# Side-chain requirements for a minibinder against Campylobacter TsaE

A surface that mixes exposed nonpolar side chains with acidic and basic ones poses a chemical problem: a binder must cover it without leaving charged groups cut off from both water and partners. The site examined here, on the Campylobacter tRNA threonylcarbamoyladenosine biosynthesis protein TsaE, is of this kind. The binder is a helical minibinder of 87 residues.

Target sequence: MKKQFILNENELNELIKELPLNGVIILQGDLASGKTTLCKKIAQFLGKNENLSSPTFALMQDYGDLYHYDLYRIDCDEIMLNGLFENFFEDGLHLVEWGDEKLIKRLLKYEISVCVVKISLKKNARHYEIEKR

Starting binder sequence: GLTLKDYERKFKRLVRKFERIKRYVDKKGLGEEVAELIANFEKQMAVTSKALSEAGSRLSSEELKKLVDKLREKLRAIDRKIQELEA

Folding the sequences together gives this model.
Amino acid sequence: MKKQFILNENELNELIKELPLNGVIILQGDLASGKTTLCKKIAQFLGKNENLSSPTFALMQDYGDLYHYDLYRIDCDEIMLNGLFENFFEDGLHLVEWGDEKLIKRLLKYEISVCVVKISLKKNARHYEIEKR
Amino acid sequence: GLTLKDYERKFKRLVRKFERIKRYVDKKGLGEEVAELIANFEKQMAVTSKALSEAGSRLSSEELKKLVDKLREKLRAIDRKIQELEA
């Protein structure tokens, strides 16, 4: 099922209320589309008081029951080989910036719940599309 | 270094992945093609589980790593075989 929103940053709670609180959320969109900002707002909504930042070189940051991934510099095959993929089996919410279709298919193969959020610019706002895969 | 608790967590992750792989194998009718590999994993899983539960605090980090790595290797063998069968 797909749902669409056109929202300013201060309206993101409307989107976040429709997101799952467990499993994997894949965030897709061009550079500066707002992926990390959405991750910060989700963490804030869940009551996390962390300075959540993109974990670029570390690939993943562990906030307890919340995991934040930045896969811009790595592909799915590397994720499988270095053991990072096994962390997706942990209970909690996994926020994945730059997750691709190969990763999505792999997660689904193992019955891990996946929600995809696509973000794009729309004049003075952002368009968000949520799809439960 | 990693602790006993860290290796127990890694072990549980491998078991969860294995259970999902078994469901996938059953759904796709691949059981006979991977039966020996599944049996090898289950044997190592039992050995690893027993070692972690009965002797874990007395095992070095290196010994714990070897047990978990051996189990992971057997799981990867199953995964590779499934990919080959579906290629």
């Amino acid at each position: 099922m797909k749902k669409q929103f056109i929202l300013n940053e201060n309206e993101l709670n409307e989107l976040i209320k429709e997101l799952p609180l467990n499993g994997v959320i894949i965030l897709q969109g061009d550079l500066a589309s707002g992926k990390t900002t959405l991750c910060k707002k989700i963490a804030q909504f869940l009551g996390k008081n962390e300075n959540l930042s993109s974990p670029t070189f570390a690939l993943m940051q562990d906030y307890g029951d919340l995991y934040h991934y930045d896969l811009y510099r790595i592909d799915c095959d590397e994720i499988m080989l270095n053991g990072l993929f096994e962390n997706f089996f942990e209970d909690g919410l996994h926020l994945v910036e730059w997750g691709d279709e190969k990763l999505i298919k792999r997660l689904l193969k193992y019955e891990i719940s996946v929600c995809v959020v696509k973000i794009s610019l729309k004049k003075n706002a952002r368009h968000y599309e949520i799809e439960k895969r | 270094g990693l602790t006993l608790k860290d290796y127990e967590r890694k072990f549980k992750r491998l078991v969860r992945k294995f259970e999902r792989i078994k469901r996938y194998v059953d759904k796709k009718g691949l059981g006979e093609e991977v039966a020996e590999l599944i049996a090898n994993f289950e044997k190592q899983m039992a050995v690893t589980s027993k070692a972690l539960s009965e002797a874990g605090s007395r095992l070095s980090s290196e010994e714990l790593k070897k047990l978990v790595d051996k189990l992971r290797e057997k799981l990867r063998a199953i995964d590779r075989k499934i990919q080959e069968l579906e290629a």

All structures and effects on binding are computational predictions, not measurements. Each round mutates the running best, which is initially the starting design, a sequence that the model cannot place reliably on the target.

## Round 1: I82V

Per the model, binding after I82V moves neither up nor down. The mutation removes one carbon from a nonpolar side chain in binder helix 3. Neither version has a dependable position on the target, so there are no contacts to compare, and the starting design remains the running best.

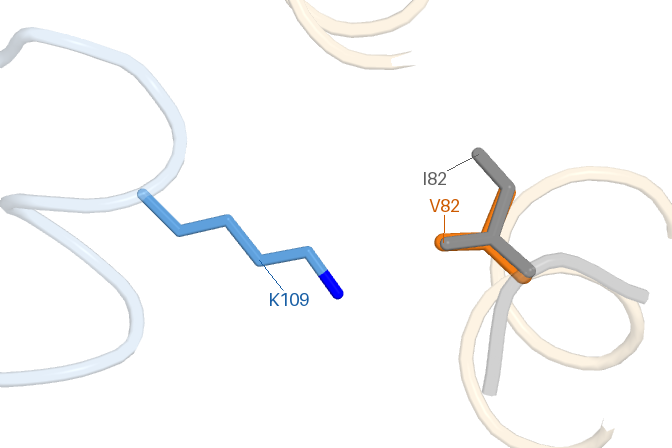
I82V is shown with target Lys109, with the old side chain in gray, the new one in orange and the target in blue. Dashes in these pictures mark polar contacts in a single prediction; only those that persist from model to model count as bonds in the text.

## Round 2: L14K

Applied to this binder, L14K is predicted to be detrimental to binding. A charged lysine replaces leucine in binder helix 1 and may be a poorer packing partner, but without a reliable complex the cause remains open. The leucine stays.

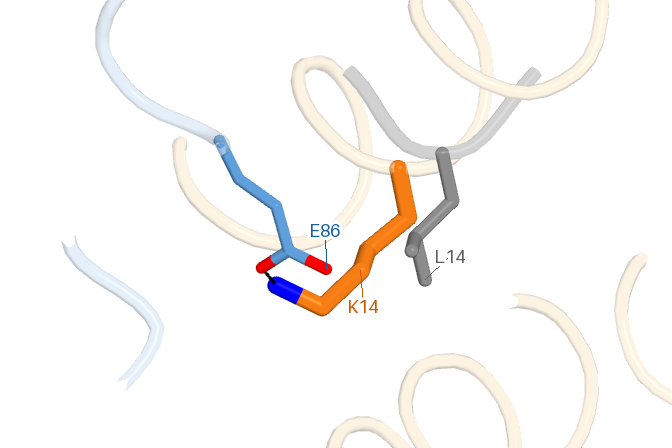
L14K is shown with target Glu86.

## Round 3: R13N

The computed result for R13N is a probable large gain in affinity. The binder, previously unplaced, now adopts a defined position. Its Asn13, in helix 1, lies against target Glu86, Phe89 and Glu90 and hydrogen bonds to Glu90. A short neutral amide plausibly fits here better than a long arginine, despite the acidic surroundings. R13N is carried forward.

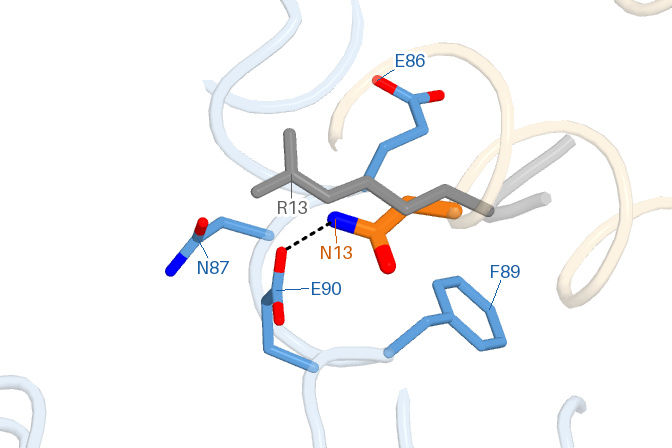
R13N is shown among target Glu86, Asn87, Phe89 and Glu90.

## Round 4: L14H

Relative to the running best, modelled binding after L14H moves downward. Leucine and histidine at this helix 1 position both rest against target Glu86, so the contacts do not explain the decline. The mutation is dropped.

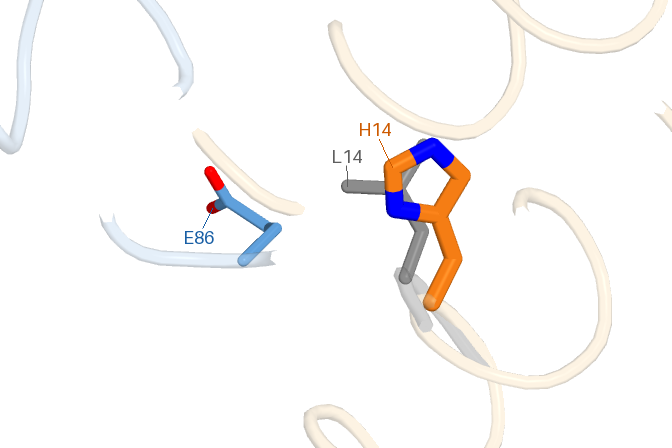
L14H is shown beside target Glu86.

## Round 5: D79N

D79N is predicted to be strongly detrimental to binding. Binder Asp79, in helix 3, hydrogen bonds to target Tyr110, whereas the asparagine variant can no longer be placed with confidence. The two side chains are similar in shape, which suggests that the charged carboxylate, a good acceptor for a tyrosine hydroxyl, is what matters. The aspartate is retained.

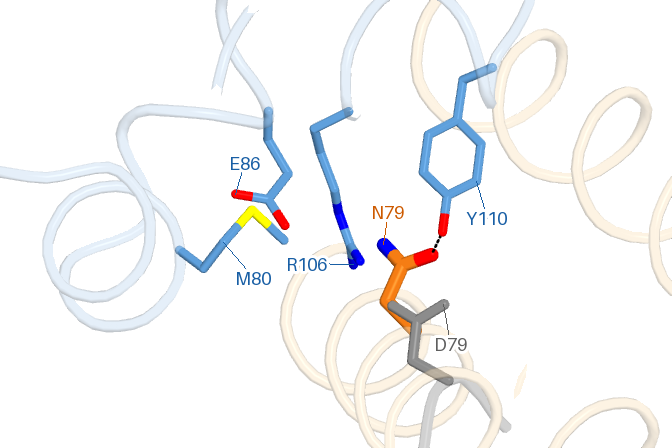
D79N is shown with target Met80, Glu86, Arg106 and Tyr110.

## Round 6: R20A

For R20A, the prediction is a likely gain in affinity. Binder Arg20, in helix 1, contacts target Tyr110 and hydrogen bonds to its backbone. Alanine keeps the packing without the bond. One inference is that this bond does not repay the cost of removing water from the polar groups involved. R20A joins R13N in the running best.

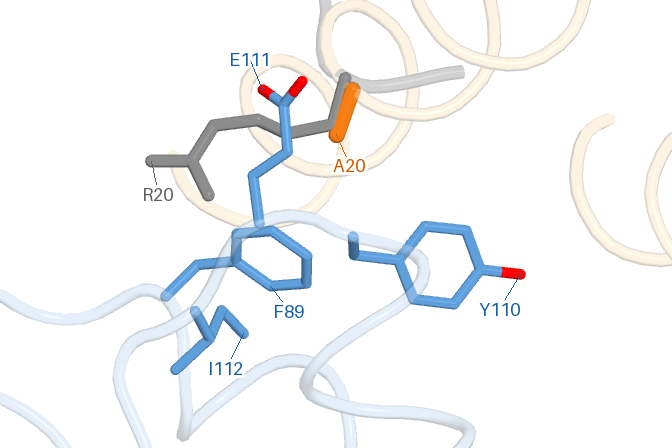
R20A is shown with target Phe89, Tyr110, Glu111 and Ile112.

## Round 7: R80Q

Computed binding after R80Q stays about level. Neither arginine nor glutamine at this helix 3 position makes lasting contact with the target. Binder Lys17 loses its packing against target Glu86 at no apparent cost, and the running best is unchanged.

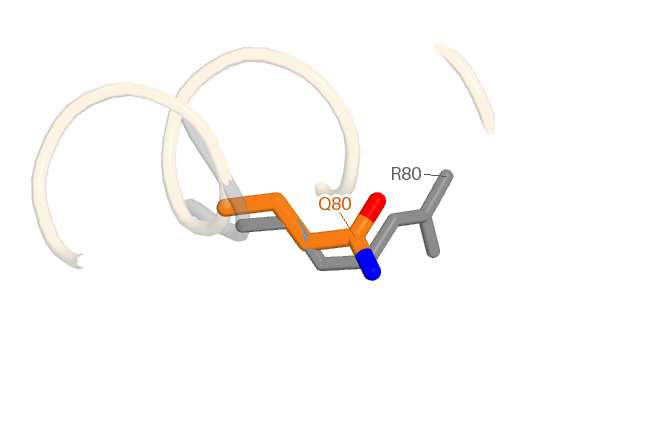
R80Q is shown with no target residue near enough to draw.

## Round 8: L14H

Applied to the binder that now carries R20A, L14H is predicted to be neutral. Histidine again lies against target Glu86, as leucine does. Elsewhere, binder Arg72 gains hydrogen bonds to the backbone of target Met80 and Leu81, binder Arg76 loses its bond to the Leu81 backbone, and the binder's own Glu86 forms a salt bridge with target Lys109. These shifts may offset the penalty seen in round 4. The mutation is not kept.

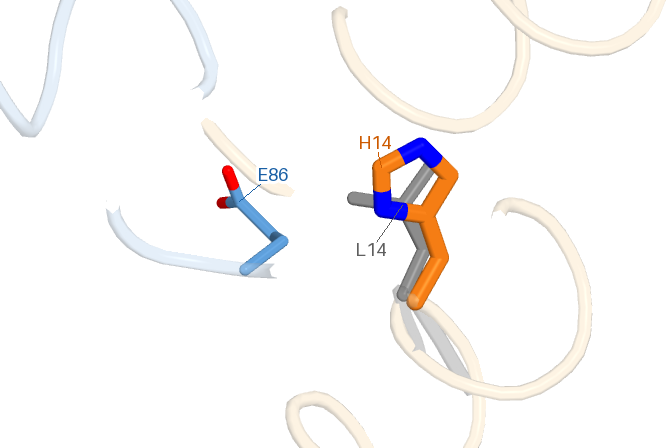
L14H is drawn next to target Glu86.

## Round 9: Y24T

The expected effect of Y24T is a large loss in affinity. Binder Tyr24, in helix 1, lies against target Lys109, which threonine hardly reaches. An aromatic ring offers a broad face to a lysine's carbon chain, and losing it probably contributes to the drop. Binder Lys17 also loses its packing and salt bridge with target Glu86. New contacts from binder Lys27 to target Glu111 and from binder Arg72 to target Glu86 do not compensate, so the tyrosine stays.

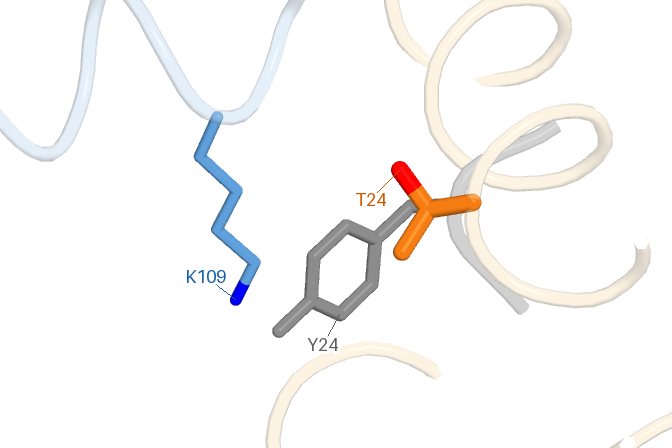
Y24T is shown with target Lys109.

## Round 10: A20S

Per the model, binding after A20S declines. Serine keeps alanine's contact with target Tyr110 and adds a hydrogen bond to its backbone, while binder Lys17 stops packing against target Glu86. Both arginine and serine make this backbone bond and rank below alanine, consistent with a bond that brings no net benefit. The alanine is retained.

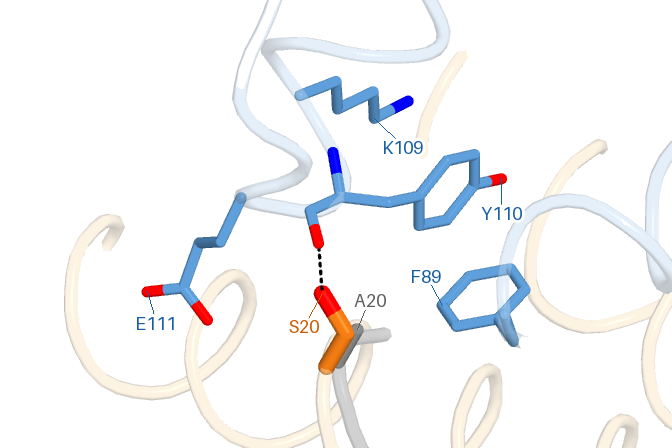
A20S is shown with target Phe89, Lys109, Tyr110 and Glu111.

## Round 11: R9M and K12E

Together, R9M and K12E are predicted to be detrimental to binding. In helix 1, binder Arg9 forms salt bridges with target Asp62 and Glu90 and a hydrogen bond with target Tyr67; methionine only rests against Glu90. Binder Lys12 grazes that same residue, and glutamate makes no persistent contact. Making the binder more negative beside an acidic patch may be unfavorable, but the effects of the two mutations cannot be separated here. Both are dropped.

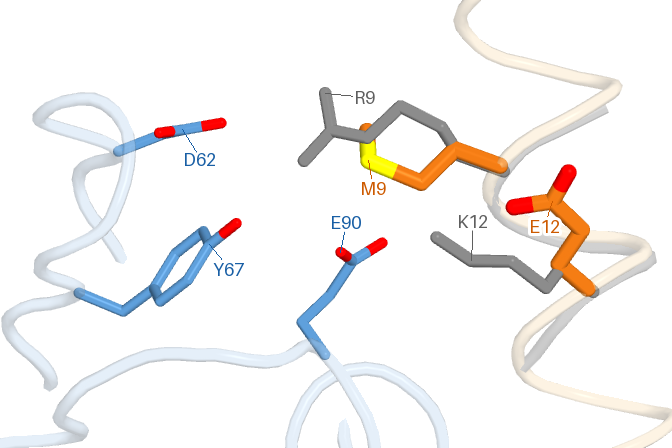
R9M and K12E are shown with target Asp62, Tyr67 and Glu90.

## Round 12: K17M and R76V

The computed result for K17M with R76V is a probable large gain in affinity. Binder Lys17, in helix 1, contacts target Phe85, Glu86, Phe89 and Tyr110, with a salt bridge to Glu86. Methionine gives up the bridge and sits against target Met80, Phe85, Glu86 and Phe89. In helix 3, binder Arg76 touches target Leu81 and hydrogen bonds to the backbone of Met80 and Leu81, whereas valine packs against Met80.

Binder Ala20, Tyr24 and Arg72 also gain packing with target Phe89, Tyr110 and Glu86, respectively. Nonpolar side chains probably cover this hydrophobic patch at less cost than charged ones, although neither mutation can be credited alone. Both are carried forward.

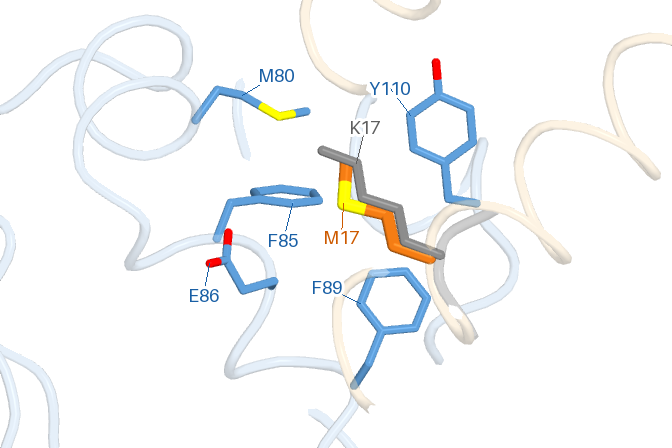
K17M is shown among target Met80, Phe85, Glu86, Phe89 and Tyr110.

## Round 13: Q83W

Relative to the running best, modelled binding after Q83W neither rises nor falls. Binder Gln83, in helix 3, contacts target Arg106 and hydrogen bonds to Lys109. Tryptophan lacks that bond but spreads over target Lys102, Arg106 and Lys109. Among other shifts, binder Tyr24 gains a hydrogen bond to target Lys109. The exchanges appear to balance, and the glutamine stays.

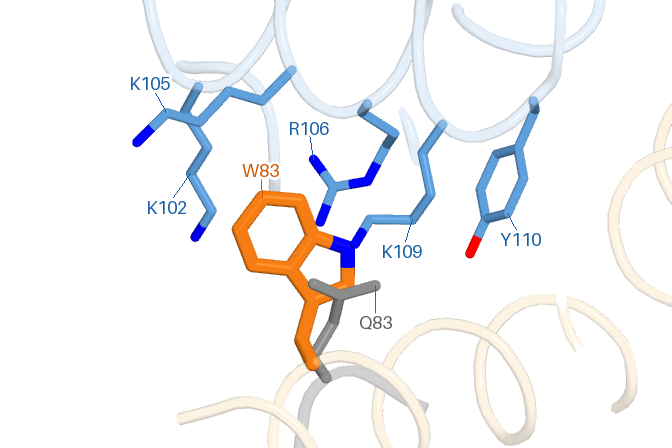
Q83W is shown with target Lys102, Lys105, Arg106, Lys109 and Tyr110.

## Round 14: I21Y

In this binder, I21Y is predicted to weaken binding. Both side chains reach target Tyr110 from helix 1, but with tyrosine, binder Tyr24, Arg72 and Val76 lose their packing against target Tyr110, Glu86 and Met80, respectively. The bulky, rigid ring may displace its neighbors. The mutation is dropped.

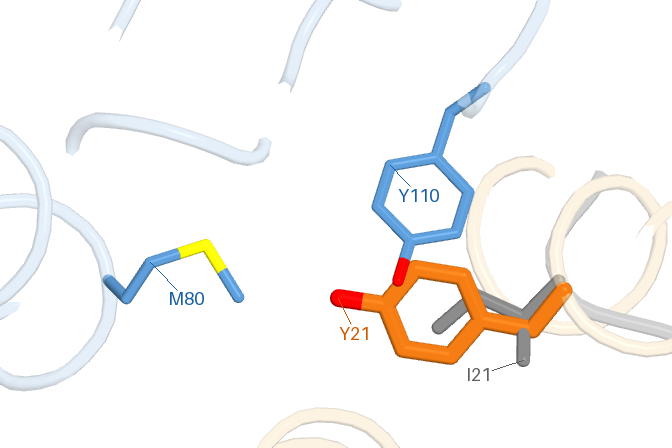
I21Y is shown with target Met80 and Tyr110.

## Round 15: K12R

For K12R, the prediction is probably no real difference in affinity. Binder Lys12 only brushes target Glu90, while arginine forms a salt bridge with it, and binder Arg9 gains packing there too. A second bridge to an already paired carboxylate may add little. The running best is unchanged.

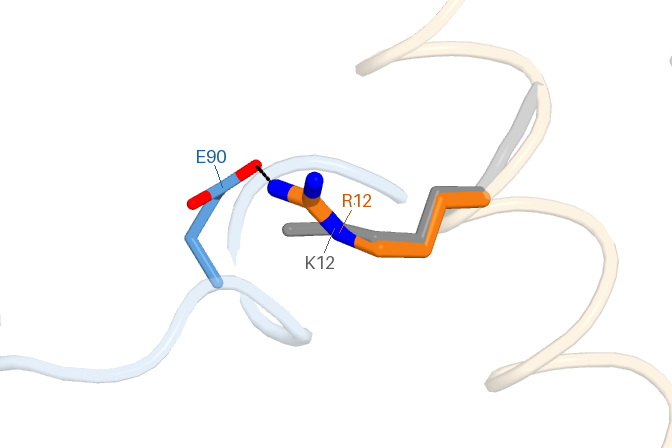
K12R is shown with target Glu90.

## Round 16: S49A

Computed binding after S49A holds steady. The position lies in binder helix 2, and neither serine nor alanine keeps contact with the target, so removing the hydroxyl presumably leaves the interface alone. The serine stays.

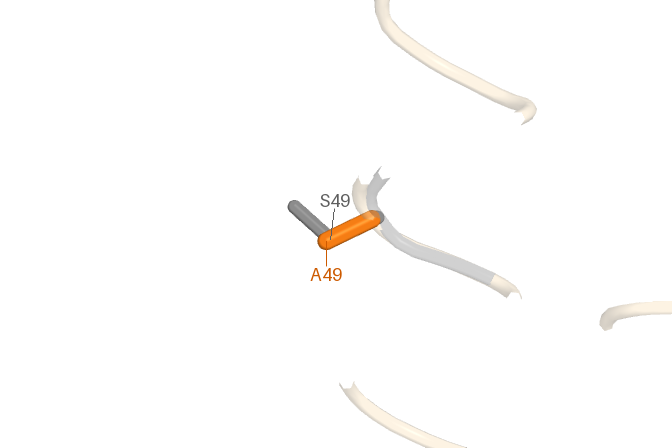
S49A is shown with no target residue in drawing range.

## Round 17: A20K

A20K is predicted to be neutral for binding. Lysine keeps alanine's packing against target Phe89 and Tyr110 and extends to form a salt bridge with target Glu111. Unlike arginine and serine, it makes no bond to the Tyr110 backbone. Length alone therefore seems harmless in this background, but the added ion pair brings no clear benefit and the mutation is not kept.

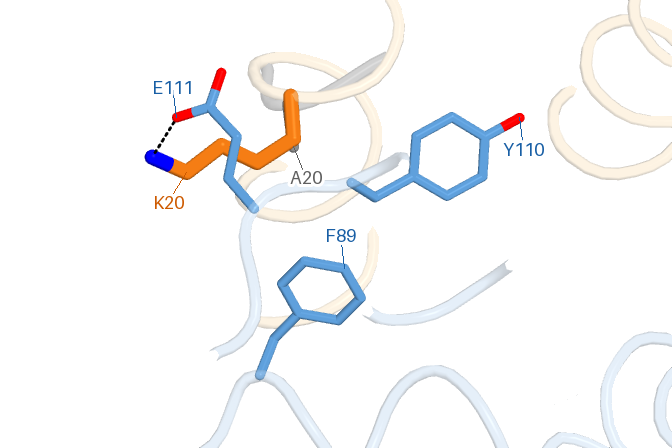
A20K is shown with target Phe89, Tyr110 and Glu111.

## Round 18: I21M

I21M is expected to make little difference to affinity. Methionine contacts target Tyr110 as isoleucine does. Binder Ala20 and Tyr24 lose packing with target Phe89 and Tyr110, respectively, while binder Met17 shifts from target Glu86 to Tyr110. A flexible nonpolar chain seems easier to accommodate here than tyrosine. The isoleucine is retained.

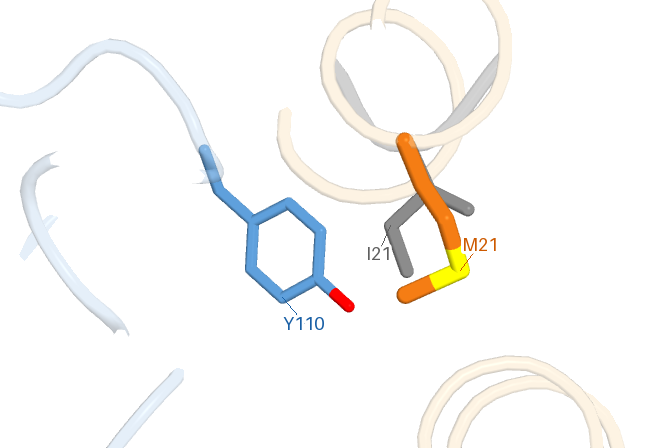
I21M is shown with target Tyr110.

## Round 19: R9A

Per the model, binding after R9A moves neither up nor down. Alanine scarcely reaches target Glu90 and gives up arginine's bonds to target Asp62, Tyr67 and Glu90. Binder Gln83 also loses its bond to target Lys109, while binder Met17 gains contact with target Tyr110. The arginine's network thus appears dispensable in this background, which cautions against blaming round 11 on its loss alone. The mutation is not kept.

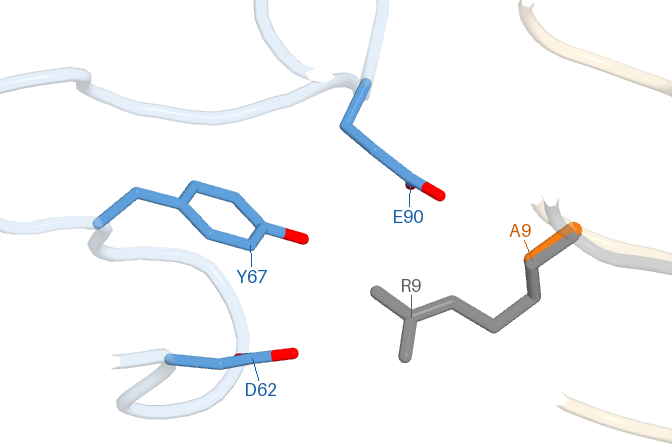
R9A is shown with target Asp62, Tyr67 and Glu90.

## The best design and what the target favors

The overall best design carries R13N, K17M, R20A and R76V. It is predicted to bind far better than the starting design, and its interface is modelled with confidence.

Final binder sequence: GLTLKDYERKFKNLVRMFEAIKRYVDKKGLGEEVAELIANFEKQMAVTSKALSEAGSRLSSEELKKLVDKLREKLVAIDRKIQELEA

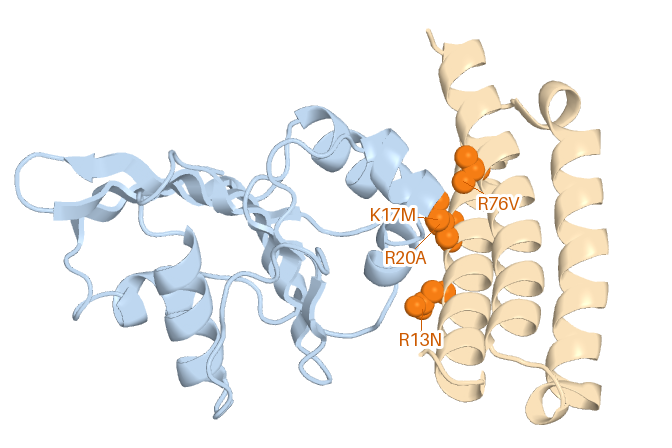
The final complex is shown with the target in pale blue, the binder in pale orange and the side chains that differ from the start as orange spheres.

The predictions favor a binder whose helices 1 and 3 present a nonpolar center to target Met80, Phe85, Phe89 and Tyr110. Binder Met17 and Val76, tested only as a pair, are much preferred to lysine and arginine. Binder position 21 accepts isoleucine or methionine, and alanine suffices at position 20, where lysine is also tolerated.

Around that center, the predictions depend most on three binder residues: a compact Asn13 bonded to target Glu90, an aromatic Tyr24 against target Lys109 and Tyr110, and a charged Asp79 that engages target Tyr110 and Arg106. Leucine is the safest of the residues tried at binder position 14. Salt bridges from binder positions 9, 12 and 20 make little computed difference once this center is in place.

The predictions disfavor arginine at binder position 13, arginine or serine at 20, tyrosine at 21, threonine at 24, a neutral amide at 79, and the pairing of R9M with K12E. Overall, they reward a well-fitted nonpolar center with a few specific polar partners more than additional hydrogen bonds or ion pairs.